User: The target is a YbaY family lipoprotein from Bradyrhizobium.

Target sequence: MEITGTLRVTDRGEVGALRGIVRLEDVTLADARSRVIATGPIVLQQGEDEGRFSISIPDDIERRAQYILSARLEGEHLQTGRACVFGTVVAYPWQPHDPPQDHLIVARRWTRQSN

Starting nanobody, numbered sequentially: QVQLVESGGGLVQAGGSLRLSCAASGYISSINFMGWYRQAPGKERELVAGILLGEDLLYYADSVKGRFTISRDNAKNTVYLQMNSLKPEDTAVYYCAASRGFTPSLAYWGQGTQVTVSS

Predicted structure:
Amino acid sequence: MEITGTLRVTDRGEVGALRGIVRLEDVTLADARSRVIATGPIVLQQGEDEGRFSISIPDDIERRAQYILSARLEGEHLQTGRACVFGTVVAYPWQPHDPPQDHLIVARRWTRQSN
Amino acid sequence: QVQLVESGGGLVQAGGSLRLSCAASGYISSINFMGWYRQAPGKERELVAGILLGEDLLYYADSVKGRFTISRDNAKNTVYLQMNSLKPEDTAVYYCAASRGFTPSLAYWGQGTQVTVSS
């Protein structure tokens, strides 16, 4: 079983290729760290604000758990070489019983704290 | 369990400033995200500013960039939101949130503090 969709980044600016993962996380237990169930790779070439992802899901996935999709990508600023991070900032719910459909998830730019 | 204690809300004139504080306590060793959300009447709760604690990565919503600053005190497990150049549109209940995940899917929430910006 597979989850497919499009990852879009915003605030790309002058950042080169972005590489990272899209995750399916089990978020059922409020007092525990979320558990990553599966991942799929994602690459956005320089100048691409969208890319396709696919995550392979175990057939024996717990169907009563609560799941979300999340993403994190990294690249380097074209002028300075500094590391740049993009990540999802909202939860994207997913349920094992939903009809197959393409998902859209959006990653936003995070910045290092200035000294 | 994690407890979040917010302070610093209030009434302020447009152009003014406020500083919010959020202290985290309890089972905090695996908290890796803290942030501020706000909810205005009739609107969805939105992430205003956030910090990934282990990496010191910061996020700001476009509507507050250049006016708001999130920071933390490493020794106290406390995050702050310095809000400058406040506008009537910033009027909302502000919530501190903390999460063990990379996004606030099952965040712990404070009780909220009202920020009111008069024109």

Reply: All structures and mutation effects here are computed, not measured.

User: What do N32R, L58I, S105V and L106N do together?

Reply: Predicted binding is stronger, and this design becomes the parent sequence. In CDR3, Val105 packs against the target's Val27, Ile68 and Ala91, a hydrophobic patch that serine only grazed. Asn106 trades packing on target Val27 for a hydrogen bond to its backbone. In CDR1, Arg32 hydrogen-bonds to target Ser34 and lies against Arg33 despite their like charges. In CDR2, Ile58 keeps leucine's contacts. No single mutation can be credited.

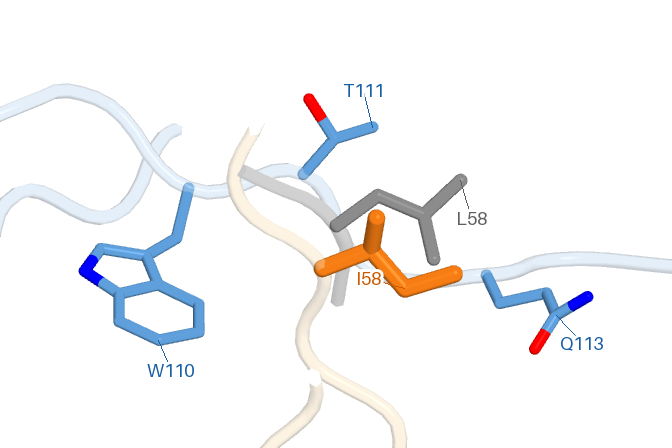
L58I beside target Trp110, Thr111 and Gln113, with the old side chain gray, the new one orange and target residues blue. Dashes in these pictures mark polar contacts in a single prediction; a bond that most other predictions lack is treated as absent in the text.

User: What about D56I in CDR2?

Reply: Predicted binding is essentially unchanged, so Asp56 stays. Both residues hydrogen-bond to the target's Gln113 backbone to backbone, which needs no particular side chain. Isoleucine's added packing there brings no evident gain.

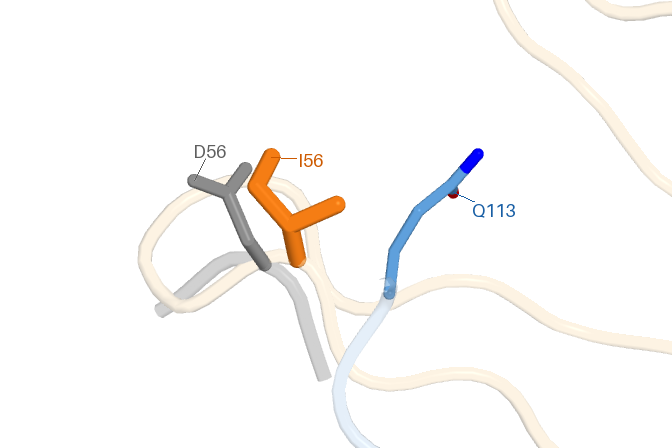
D56I beside target Gln113.

User: And Y27F in CDR1?

Reply: The calculation is indifferent, and Tyr27 is kept. Tyrosine only brushes the target's Asp31 and phenylalanine makes no lasting contact, so the hydroxyl seems to matter little.

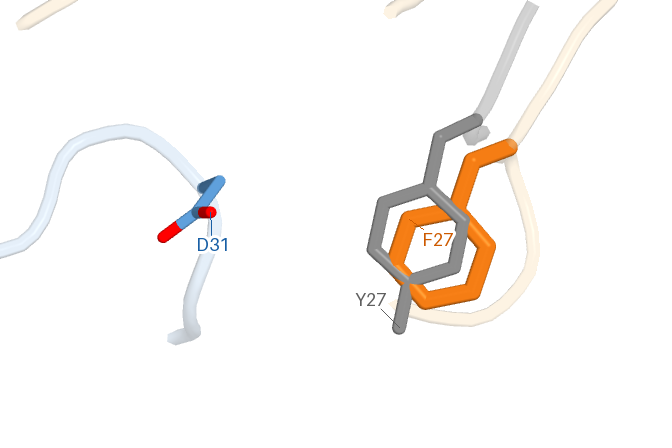
Y27F near target Asp31.

User: How do F102E and Y108R fare in CDR3?

Reply: The pair is expected to enhance affinity and joins the parent sequence. Phe102 lay against the target's Arg23 and Glu25, whereas Glu102 forms a salt bridge with Arg23. Arg108 packs against target Asp31, which tyrosine hardly reached, and binder Arg100 gains a salt bridge to that aspartate. Better charge matching plausibly outweighs the CDR1 contacts lost with target Arg33 and Ser34.

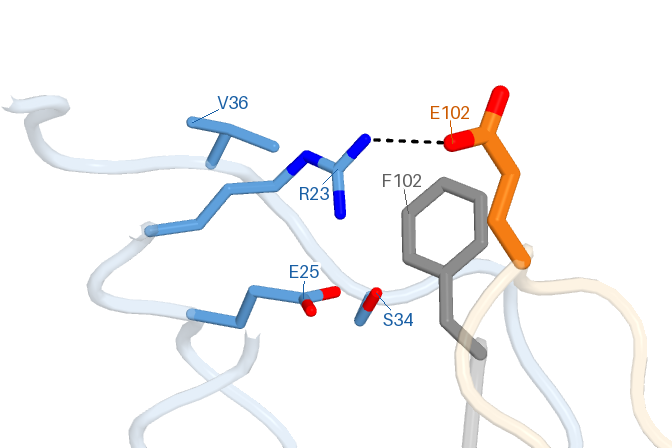
F102E with target Arg23, Glu25, Ser34 and Val36.

User: What happens with G101S?

Reply: It is favored by the calculation and carried forward. Glycine only skimmed the target's Arg33, while serine hydrogen-bonds to both the backbone and side chain of Ser34. A small polar group probably helps anchor CDR3 here.

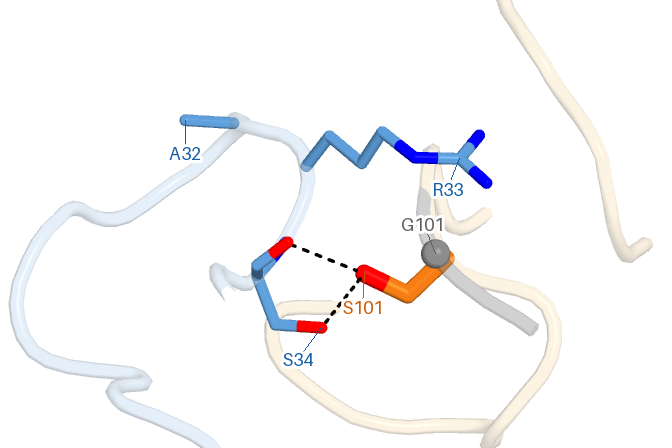
G101S with target Ala32, Arg33 and Ser34.

User: What about E55W with P104V?

Reply: Predicted binding is weaker, so neither is kept. In CDR2, Glu55 had a salt bridge with the target's Arg72 and a backbone hydrogen bond to Arg112, and tryptophan loses both. Val104 retains proline's packing on target Val89 and adds Trp110. The lost charge pair is a likely cause, though removing proline could also loosen CDR3.

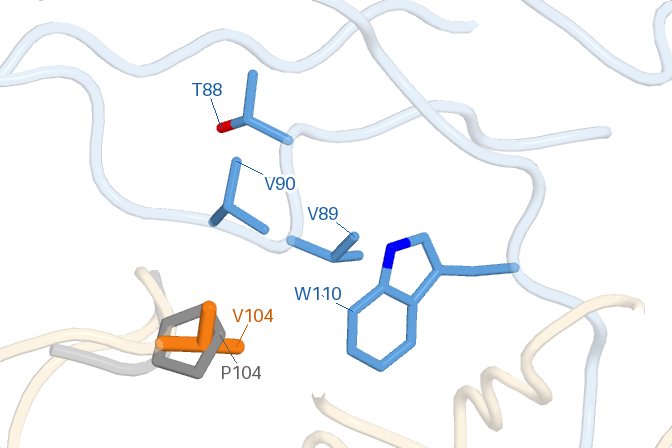
P104V with target Thr88, Val89, Val90 and Trp110.

User: Does I31L in CDR1 matter?

Reply: Predicted binding barely moves, and Ile31 remains. Neither side chain holds a steady contact with the target, and the loss of a few CDR3 contacts has no apparent cost.

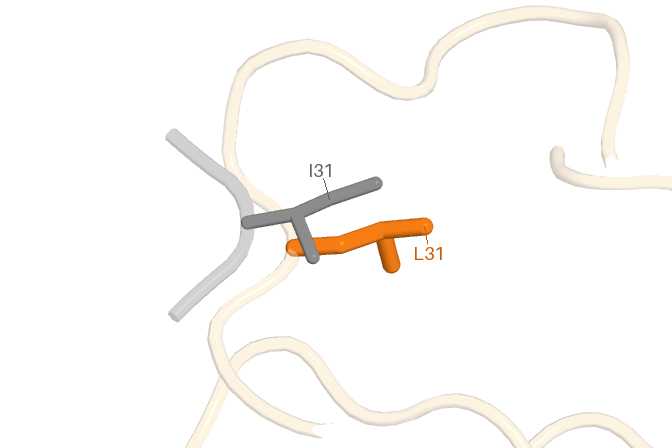
I31L, with no target residue close enough to draw.

User: And V105F?

Reply: It is neither favored nor disfavored by the calculation, so valine stays. Phenylalanine packs against the same target residues, Val27 and Ile68, while neighboring binder Asn106 loses some contacts. The patch appears to accept a larger hydrophobic group without rewarding it.

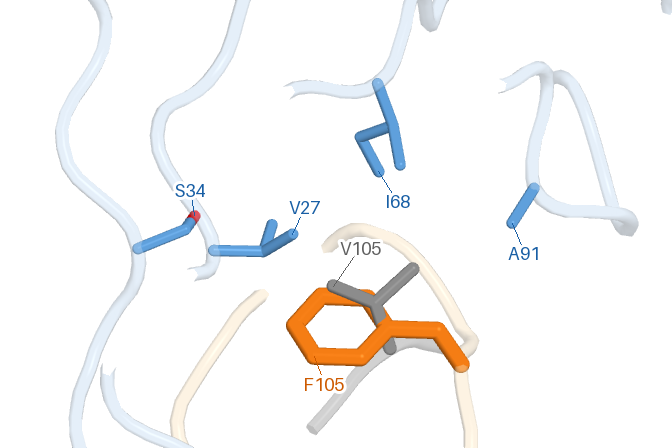
V105F with target Val27, Ser34, Ile68 and Ala91.

User: What does N106D do?

Reply: It is expected to reduce affinity sharply and is dropped. In the current parent sequence, Asn106 packs on the target's Val27 and hydrogen-bonds to the backbone of Leu29 and Ala32. Aspartate loses these contacts, and binder Arg100 and Arg108 lose theirs with target Asp31 as well. Asparagine's amide can donate hydrogen bonds to backbone carbonyls and a carboxylate cannot, which probably explains the loss. Negative charge near target Asp31 may compound it.

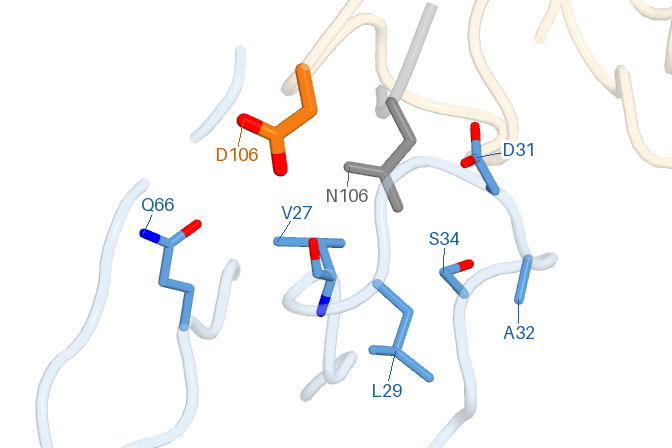
N106D with target Val27, Leu29, Asp31, Ala32, Ser34 and Gln66.

User: How about I51K in CDR2?

Reply: Expected affinity is about the same, and Ile51 is retained. Isoleucine just grazes the target's Trp110 and Gln113. Lysine hydrogen-bonds to Gln113, but that may merely replace bonds to water.

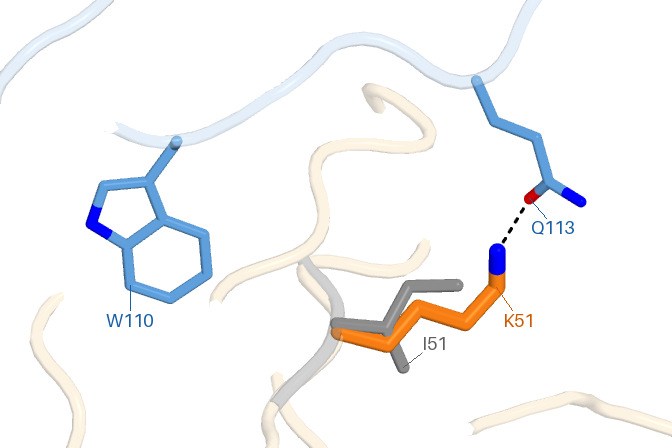
I51K with target Trp110 and Gln113.

User: What about A107L in CDR3?

Reply: Predicted binding is stronger, and Leu107 enters the parent sequence. Neither residue steadily touches the target. Binder Thr103 gains packing on target Ala91, while Arg100 and Asn106 lose some contacts, so the contacts do not clearly explain the gain. Leucine might support the loop's shape.

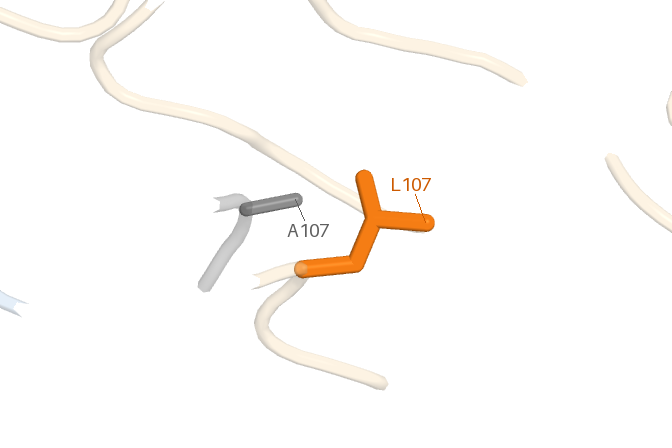
A107L, with no target residue near enough to show.

User: And L52N with I58L?

Reply: The calculation shows no real preference, so neither is adopted. Asn52 rests against the target's Trp110 as leucine did, suggesting that this contact tolerates a polar residue. Leu58 preserves the backbone bond to target Thr111 and the packing on Gln113.

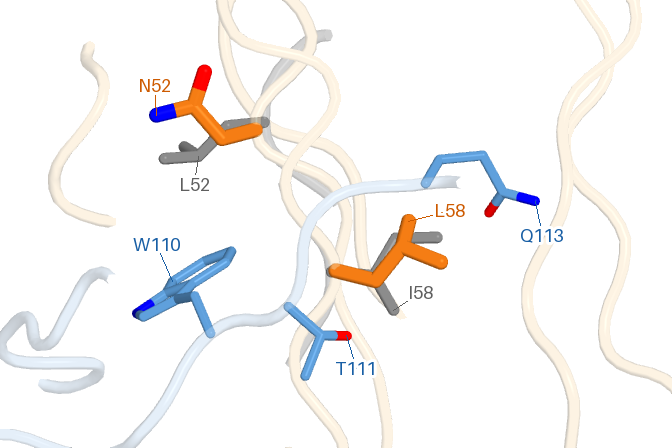
I58L and L52N with target Trp110, Thr111 and Gln113.

User: What do E55D and D56G do?

Reply: Predicted binding holds level, and the parent sequence stands. The shorter Asp55 still forms the salt bridge with the target's Arg72 and adds a backbone bond to Arg112, while Gly56 gives up the backbone bond to Gln113. This fits the idea that negative charge at 55 matters more than length.

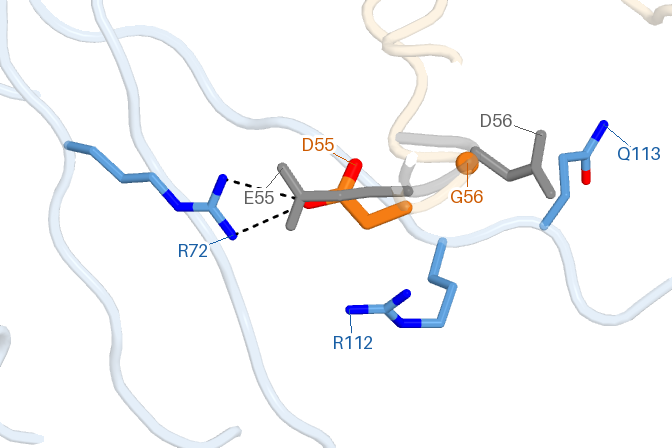
E55D and D56G with target Arg72, Arg112 and Gln113.

User: How do D56L, I58Y, S101D and N106V fare?

Reply: The set is disfavored by the calculation and discarded. Tyr58 gains contacts along the target's Thr111 to Ser114, but Leu56 loses the backbone bond to Gln113. Asp101 keeps serine's bonds to target Ser34 yet brings negative charge near Glu25, and binder Thr103 loses its bond to that glutamate. Val106 loses asparagine's contacts with target Val27 and Ala30. Repulsion and the missing amide are plausible causes, but neither is isolated.

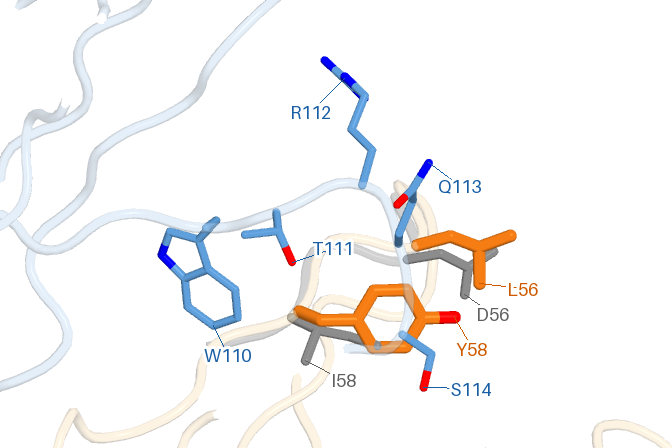
I58Y and D56L with target Trp110, Thr111, Arg112, Gln113 and Ser114.

User: What about I58K?

Reply: No appreciable change in affinity is expected, so Ile58 stays. Lysine keeps the backbone bond to the target's Thr111 but stops packing on Gln113. Binder Asp56 also loses its bond to Gln113, perhaps offset by new framework contacts with target Asn115.

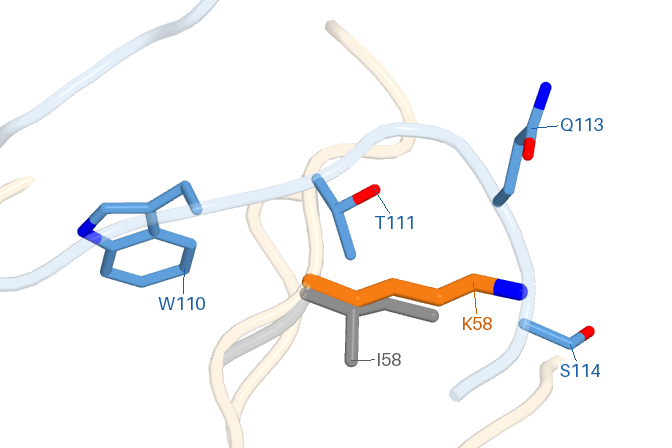
I58K with target Trp110, Thr111, Gln113 and Ser114.

User: And D56N?

Reply: Predicted binding is much the same, leaving Asp56 in place. Asparagine keeps the backbone pairing with the target's Gln113 and adds a side-chain bond to that backbone. The negative charge at 56 appears dispensable.

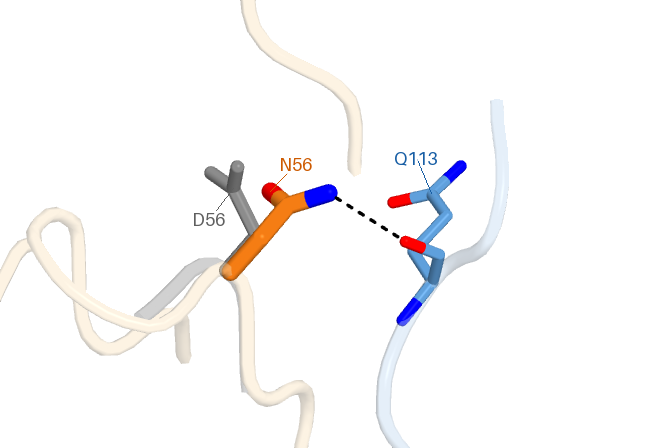
D56N beside target Gln113.

User: What does I58L do alone?

Reply: It is neutral in the calculation and is not taken up. Both isomers bond to the backbone of the target's Thr111 and pack on Gln113. This reversal suggests that L58I contributed little to the first design's gain.

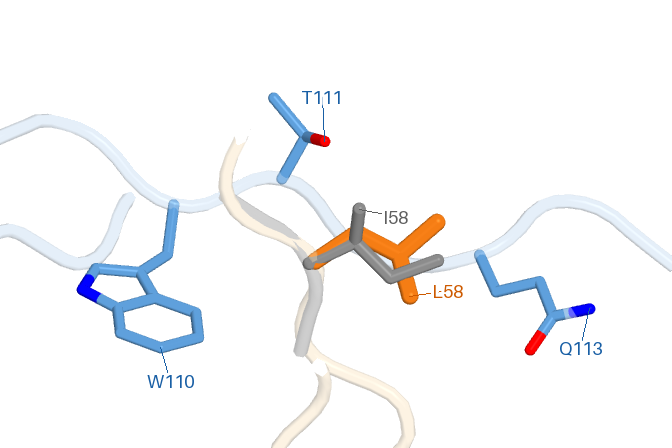
I58L with target Trp110, Thr111 and Gln113.

User: Which design is best overall, and what does this target want?

Reply: The best carries N32R, L58I, G101S, F102E, S105V, L106N, A107L and Y108R. Its predicted binding is much stronger than the starting nanobody's, and its interface is modelled with confidence.

Final sequence: QVQLVESGGGLVQAGGSLRLSCAASGYISSIRFMGWYRQAPGKERELVAGILLGEDLIYYADSVKGRFTISRDNAKNTVYLQMNSLKPEDTAVYYCAASRSETPVNLRWGQGTQVTVSS

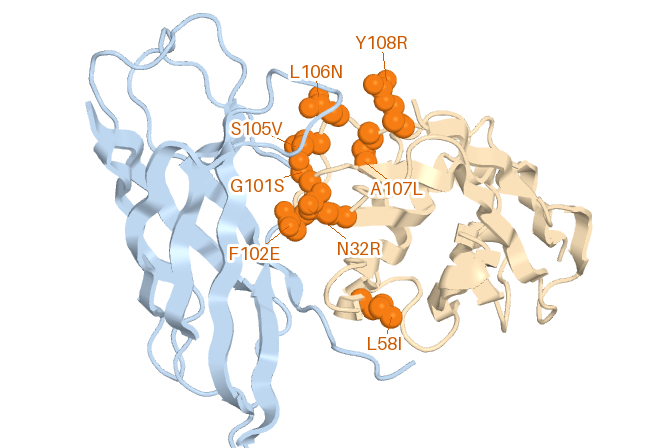
The final complex, with the target pale blue, the binder pale orange and side chains that differ from the start as orange spheres.

In CDR3, the predictions favor an amide at 106 for the backbone of the target's Val27 to Ala32 stretch, a small hydrogen-bonding residue at 101 for Ser34, and a hydrophobic group at 105 for Val27 and Ile68. Leucine is preferred to alanine at 107, apparently indirectly. Glu102 and Arg108 are favored as a pair, and in the final model they form salt bridges with target Arg33 and Asp31, respectively.

In CDR2, the predictions favor an acid at 55 facing target Arg72. Positions 56 and 58 bond through their backbones and accept varied side chains. Binder Phe33, Leu57 and Tyr59 pack around target Trp110, and Arg100 contacts target Asp31 and Ala32, though none of the four is varied here.

The clearest thing to avoid is aspartate at 106. Less certainly, since they come only in combinations, the predictions argue against tryptophan at 55, valine at 104 or 106, and negative charge at 101 beside target Glu25.